A leucine in a surface loop, next to a threonine, marks the site examined here on the cyanophage baseplate Pam3 plug gp18 domain-containing protein from Acetobacteraceae. The binder is a 118-residue nanobody, numbered sequentially rather than by an antibody scheme. All structures and outcomes come from computation, not from measurement.

Target sequence: MIQIPLIPTPSQTMNVVLNQQSYRLDLYQRSTGLYLNLWRNSAMIVSGALCQNKNPIIHASYLGIGGDLLFIDTLGNDDPRYDGLGSRFILVFIAAGEKQ

Starting design: QVKLEESGGGLVQAGGSLRLSCAASGRTLRSYAMGWFRQTPGKERELVAAINTTTGLTHYADSVKGRFTISRDNAKSTVYLQMNSLKPEDTAVYYCAANDLYILYLYWGPGTQVTVSS

Here is the predicted structure of the unmutated complex.
């Protein structure tokens, strides 16, 4: 399990290394929730996914990643919002071989 | 196992201040998400403030922004809630919570009463 460092801003973009491969990750807050894009090279493999507590983001969208992304509300059961990123709400990558 | 113990609650006049402390004890853990919740009778617990003890990043409920400050003392394994400009609406039992981010397990303290009189 890898934790992806986040800051509590309405919008952020970062490069992340997942299973030894580089991706670009966008997070942006809308009135309806927090949304995520994920890019591999020039291809958007996840587009505008609604981030929900303990709900896998990638699912079957791209099997080449070898795992999934998951938001965790560490202090409750709410979906993530930008102002709690990096403290209350953490983003984790769980490799396919992990049972957690 | 992590054991949490709150202190610093009590009775205070409106406009006054209190400082709550939450001491964590137990096996060595690398980092926590720690926070304060409050509960009034007949209502669900609500998050008041949170802190990541490694990074220092914080989060506050809208109802307490600008009045409450969460902070940490890593040497003492203690998190504090400084409560200023207290209002009668702040009256509640305040609970400390801690999530061990290594195992993602949430621990609760027994709570401390805060009463704000008008």
């Amino acid at each position: 399990m890898i934790q992806i460092p986040l800051i509590p801003t309405p919008s952020q973009t970062m490069n992340v290394v997942l299973n030894q491969q580089s991706y670009r990750l966008d997070l942006y807050q809308r009135s309806t929730g927090l949304y995520l894009n994920l890019w591999r090279n020039s291809a958007m493999i996840v587009s505008g996914a609604l981030c929900q507590n303990k709900n896998p983001i990638i699912h079957a969208s791209y099997l080449g990643i070898g795992g999934d992304l998951l938001f965790i509300d560490t202090l409750g059961n709410d979906d993530p919002r930008y102002d709690g990123l990096g403290s209350r709400f953490i983003l984790v990558f769980i490799a396919a071989g992990e049972k957690q | 196992q992590v054991k949490l113990e709150e202190s610093g609650g009590g009775l205070v006049q409106a406009g006054g201040s209190l400082r709550l402390s939450c001491a964590a004890s137990g096996r060595t853990l690398r980092s926590y998400a720690m926070g304060w919740f409050r509960q009034t009778p007949g209502k669900e617990r609500e998050l008041v403030a949170a802190i990541n003890t490694t990074t220092g990043l914080t989060h506050y409920a809208d109802s307490v922004k600008g009045r409450f400050t969460i902070s940490r003392d890593n040497a003492k394994s203690t998190v504090y809630l400084q409560m200023n400009s207290l209002k009668p609406e702040d009256t509640a039992v305040y609970y400390c919570a801690a999530n061990d981010l290594y195992i993602l397990y949430l621990y609760w303290g027994p709570g401390t009463q805060v009463t704000v009189s008008s």

In the starting model, target Leu75 lies against binder framework residues Phe37 and Leu47, while target Thr74 meets Ala33 of CDR1 and Asn99 and Leu101 of CDR3. The binder's CDR2 covers target Pro8 and much of the stretch from Asp83 to Arg88. Each variant is made from the running best, initially this design.

Our model suggests that Arg30→Ser + Ala33→Ile, both in CDR1, enhances recognition of the target. Alanine meets only target Thr74, whereas isoleucine also reaches Leu75 and Ser87, plausibly filling the space between them. Position 30 has no stable contact either way. Elsewhere, binder Lys65 loses its salt bridge to target Asp83, and binder Leu101 its packing on Thr74. Neither mutation is isolated, and both carry forward.

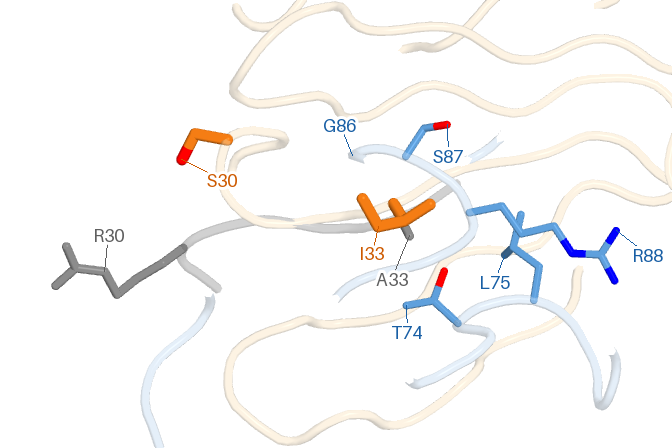
Ala33→Ile + Arg30→Ser with target Thr74, Leu75 and Ser87; in close-ups, old side chains are gray, new ones orange and target residues blue. Here and below, any dashes link polar atoms that lie close in one sampled model; the description keeps to bonds found in a majority of the models.

The binder next receives Ile33→Ser + Thr55→Ile + Leu101→Ile + Leu104→Ile. The predicted outcome is a steep decline in binding, with no reliable docking. Serine removes nonpolar bulk from beside target Leu75, and isoleucine reshapes binder position 104, which rested on target Met1 and Ile72. Positions 55 and 101 only grazed the target. The cause cannot be singled out, and the variant is dropped.

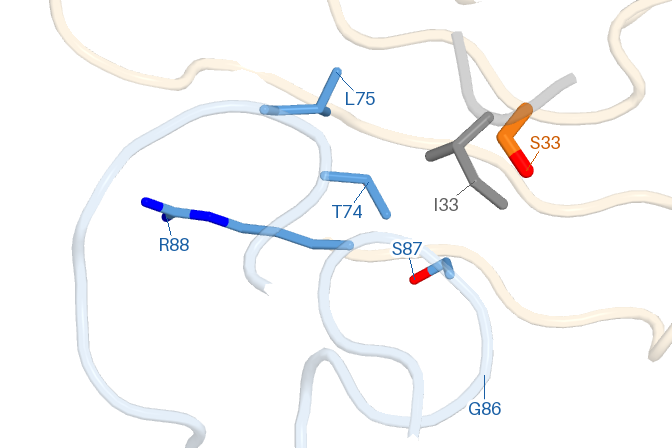
Ile33→Ser, overlaid on the earlier pose, with target Thr74, Leu75 and Ser87.

Against the running best, Ile33→Val + Gly35→Pro + Leu57→Asp + Asn99→Lys likely loses heavily on binding. The model cannot place it with confidence. Charges replace binder Leu57, which packed on target Pro8 and Gly86, and binder Asn99, which hydrogen-bonded to the backbone of target Thr74. Proline may also distort the nanobody's fold.

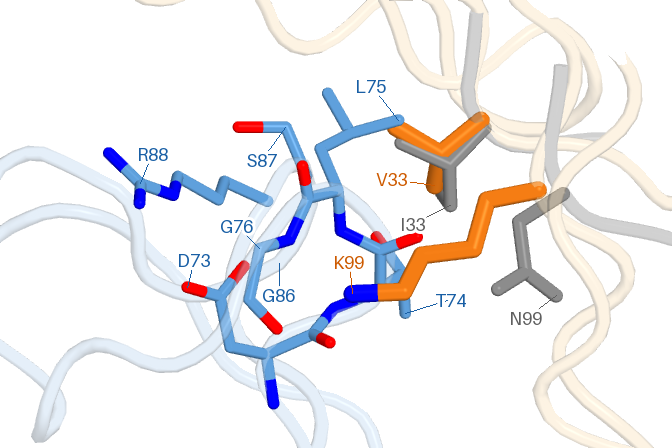
Ile33→Val and Asn99→Lys, overlaid on the earlier pose, with target Thr74, Leu75 and Ser87.

The Ile33→Val + Ile51→Val + Leu104→Val + Leu106→Asp variant is predicted to bind far less strongly than the running best. No dependable complex emerges. Each valine shortens a nonpolar side chain, and aspartate puts a charge where binder Leu106 lay against target Leu75. Any of these may contribute.

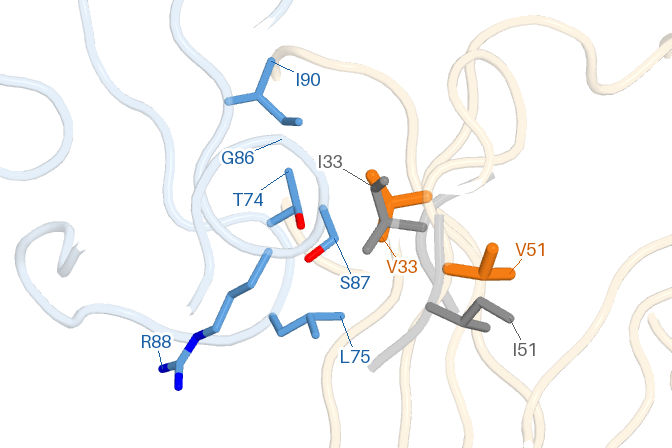
Ile33→Val and Ile51→Val with target Thr74, Leu75 and Ser87.

Ile33→Lys in the binder likely gives a much poorer binder than the running best. Its placement becomes uncertain, and here one mutation is responsible. The patch formed by target Thr74, Leu75 and Ser87 is uncharged, so a lysine there would presumably shed water without gaining a salt bridge.

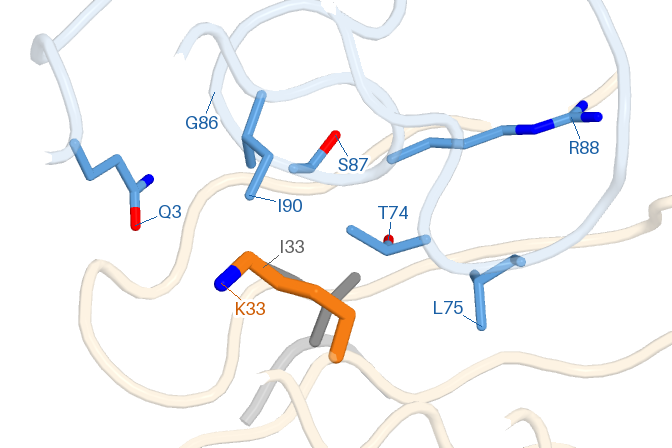
Ile33→Lys with target Thr74, Leu75, Ser87 and Arg88.

The expected effect of Leu104→Gly + Leu106→Pro is to reduce binding sharply. These CDR3 leucines covered target Met1, Ile72 and Leu75, and the variant has no convincing binding mode. Glycine removes a side chain and proline constrains the backbone, so both packing and loop shape may suffer.

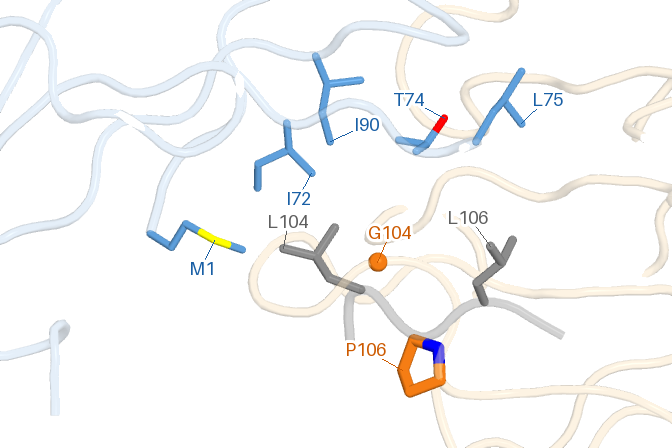
Leu104→Gly + Leu106→Pro with target Met1, Ile72 and Leu75.

Our model suggests that Leu57→Ile + Leu106→Ile does not appreciably affect recognition of the target. Binder position 57 still packs on target Pro8 and Gly86, and position 106 on target Leu75. Both spots apparently accept different branching when size and nonpolar character are preserved. The running best keeps its leucines.

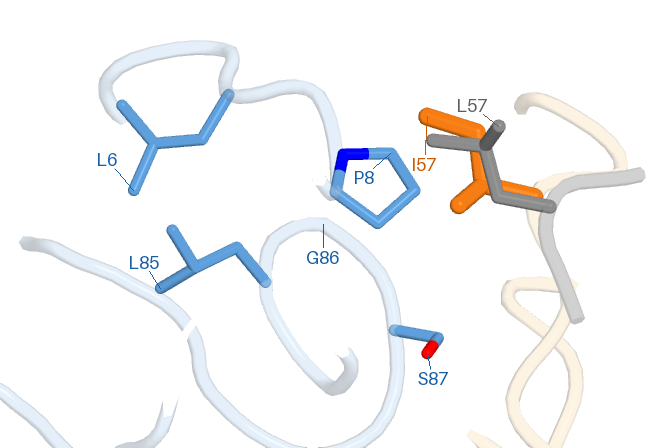
Leu57→Ile with target Leu6, Pro8 and Gly86.

Another change is made to the binder, Ile33→Trp. The predicted outcome for binding is a large decline, without a trustworthy orientation. Tryptophan is hydrophobic, but its rigid double ring is probably too big for the space that isoleucine occupies between target Thr74, Leu75 and Ser87.

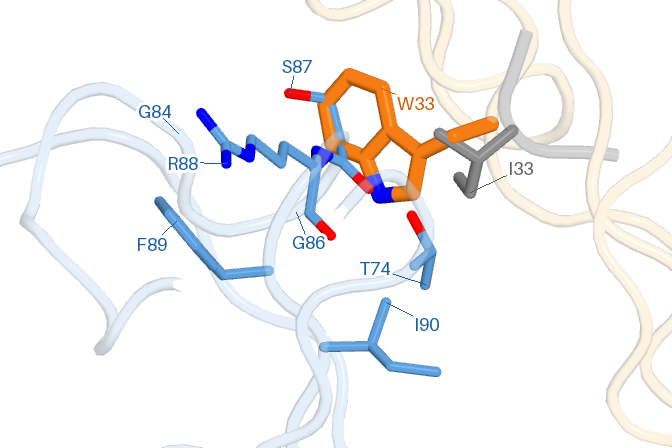
Ile33→Trp, overlaid on the earlier pose, with target Thr74, Ser87 and Arg88.

Against the running best, Met34→Val likely wins on binding. This CDR1 position only skims target Leu75 with either side chain, so direct contact does not explain the gain. Binder Leu47 picks up packing on Leu75 while binder Leu106 gives it up, which suggests a small shift in how the nanobody sits. Val34 carries forward.

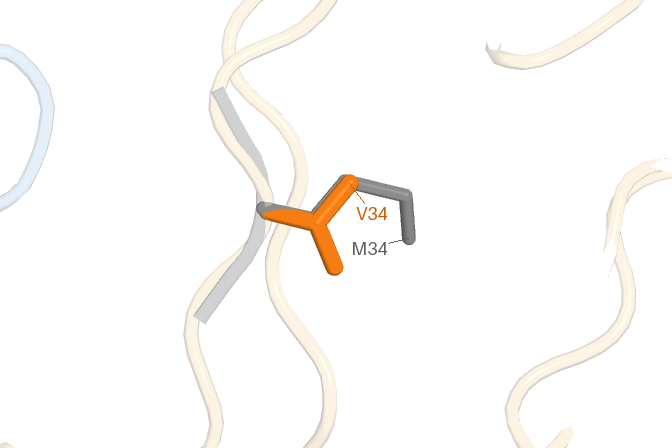
Met34→Val, with no target residue close enough to be drawn.

The Ile33→Phe + Val34→Gly + His59→Arg + Leu101→Phe variant is modelled as binding much less strongly than the running best. It cannot be docked with confidence. Binder His59 had hydrogen-bonded to the backbone of target Asp83 and packed on Asp83, Gly84 and Arg88, whose charge might repel an arginine. Binder Leu101 had a backbone hydrogen bond to target Gln3. Crowding at position 33 or looseness at 34 could equally be responsible.

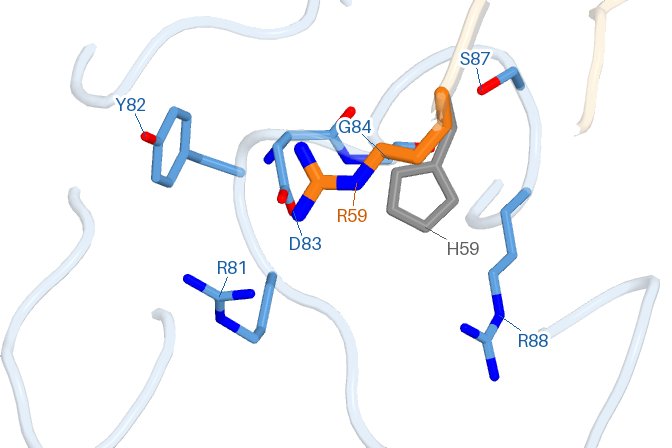
His59→Arg, overlaid on the earlier pose, with target Asp83, Gly84 and Arg88.

Leu57→Met + Leu106→Ile likely makes a poorer binder than the running best. Methionine keeps target Pro8 and Gly86 and adds Ile7, while binder Ile106 packs on target Leu75, which the leucine now only brushes. Extra contact therefore brings no predicted benefit. Since Ile106 appeared in a neutral pair, the flexible methionine is the likelier cause, although that comparison preceded Val34.

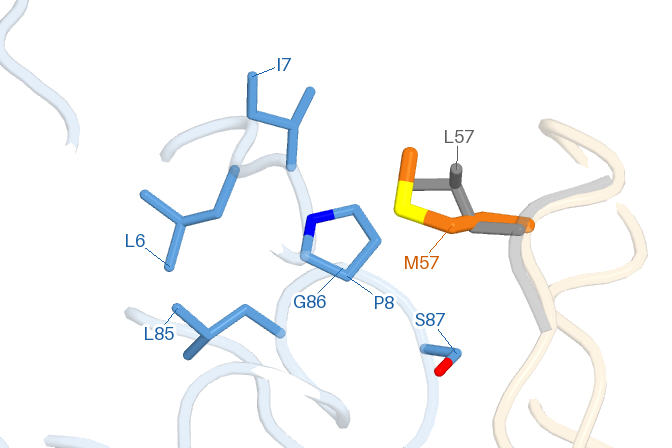
Leu57→Met with target Ile7, Pro8 and Gly86.

What Ala50→Met does to predicted binding is reduce it greatly. The small CDR2 alanine sits just within reach of target Leu75, and with methionine no reliable complex forms in the model. There is probably too little room for a long side chain.

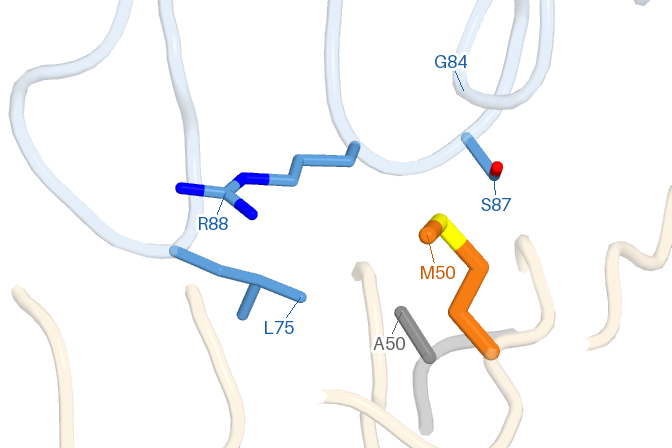
Ala50→Met with target Leu75, Ser87 and Arg88.

Our model suggests that Thr28→Ala leaves recognition of the target essentially unchanged. Neither side chain at this CDR1 position makes lasting contact with the target, consistent with the hydroxyl being dispensable. Thr28 stays in the running best.

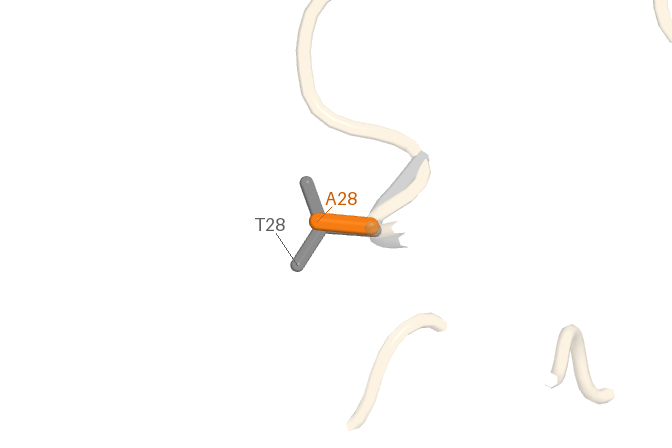
Thr28→Ala, with no target residue near enough to appear.

The binder is next given Leu104→Tyr. The computed outcome for binding is a marked decline. Leucine packs on target Met1 in the running best, whereas tyrosine rests on Ile72 instead. The larger, flatter ring with its polar tip seems a poor match for this aliphatic patch.

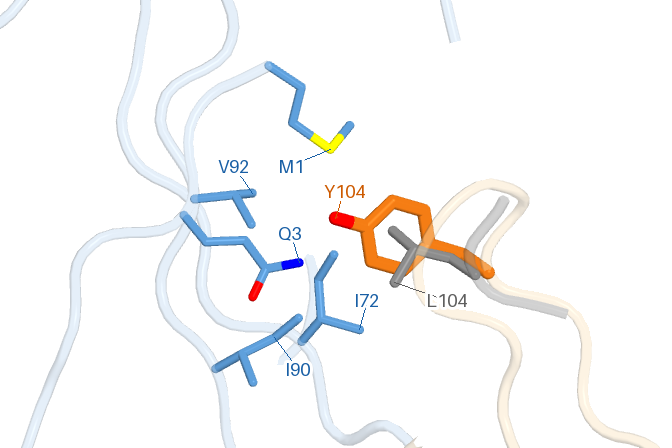
Leu104→Tyr with target Met1, Ile72 and Ile90.

Against the running best, Ser31→Tyr + Thr58→His + Ile103→Thr + Tyr105→Lys likely wins on binding. Binder Tyr31 hydrogen-bonds to target Gln3, where the shorter serine had no stable partner. Position 58 remains at the fringe of target Asp83 and Ser87, and positions 103 and 105 become more polar without engaging the target. Binder His59 loses its packing on target Arg88. The new hydrogen bond is a plausible but unproven explanation, and all four mutations carry forward.

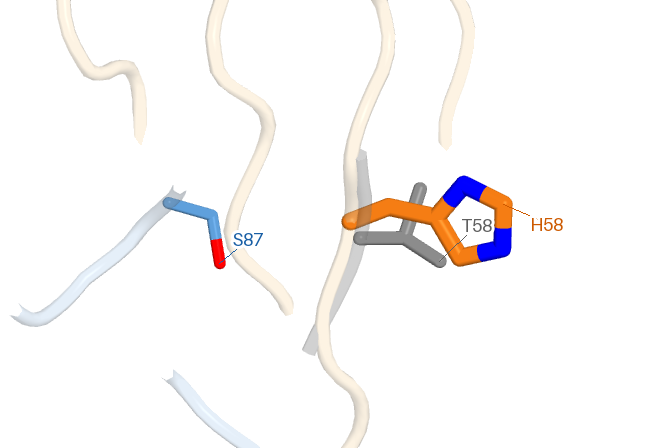
Thr58→His with target Ser87.

The Ala97→Leu variant is expected to bind less strongly than the running best. At the base of CDR3, leucine packs on target Leu75, which alanine only grazed. The added bulk may crowd a residue already well enclosed, and Ala97 is retained.

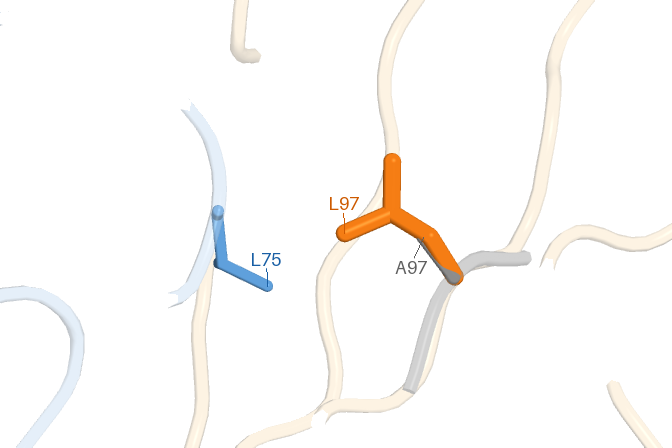
Ala97→Leu with target Leu75.

The best design overall carries Arg30→Ser + Ser31→Tyr + Ala33→Ile + Met34→Val + Thr58→His + Ile103→Thr + Tyr105→Lys. It is predicted to bind far better than the starting design, with a confidently modelled interface.

Final design: QVKLEESGGGLVQAGGSLRLSCAASGRTLSYYIVGWFRQTPGKERELVAAINTTTGLHHYADSVKGRFTISRDNAKSTVYLQMNSLKPEDTAVYYCAANDLYTLKLYWGPGTQVTVSS

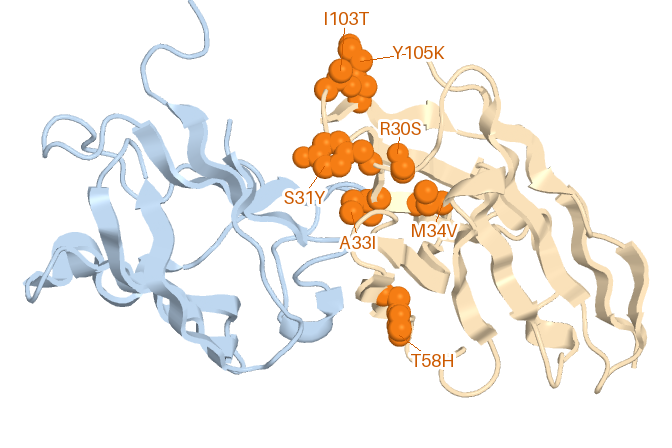
The whole final complex, with the target pale blue, the binder pale orange and side chains that differ from the start as orange spheres.

For this target, the predictions favor a snug nonpolar enclosure of Leu75, supplied by binder Ile33, Phe37 and Leu47, with Ile33 also covering target Thr74 and Ser87. They favor valine over methionine at binder position 34, leucine or isoleucine at 57 against target Pro8 and Gly86, and leucine at 104 against target Met1.

The favored design surrounds this packing with uncharged hydrogen bonds. Binder Asn99, Asn52 and His59 engage the target backbone at Thr74, Gly86 and Asp83, respectively, though none is tested alone. Binder Tyr31 and the backbone of Leu101 engage target Gln3.

The predictions disfavor lysine or tryptophan at binder position 33, tyrosine at 104, and enlarging the alanines at 50 and 97. Charges at packing positions, and new glycines or prolines, appear only in combinations that fare poorly. Overall, the models favor side chains that fit the available space over those that simply touch more of the target.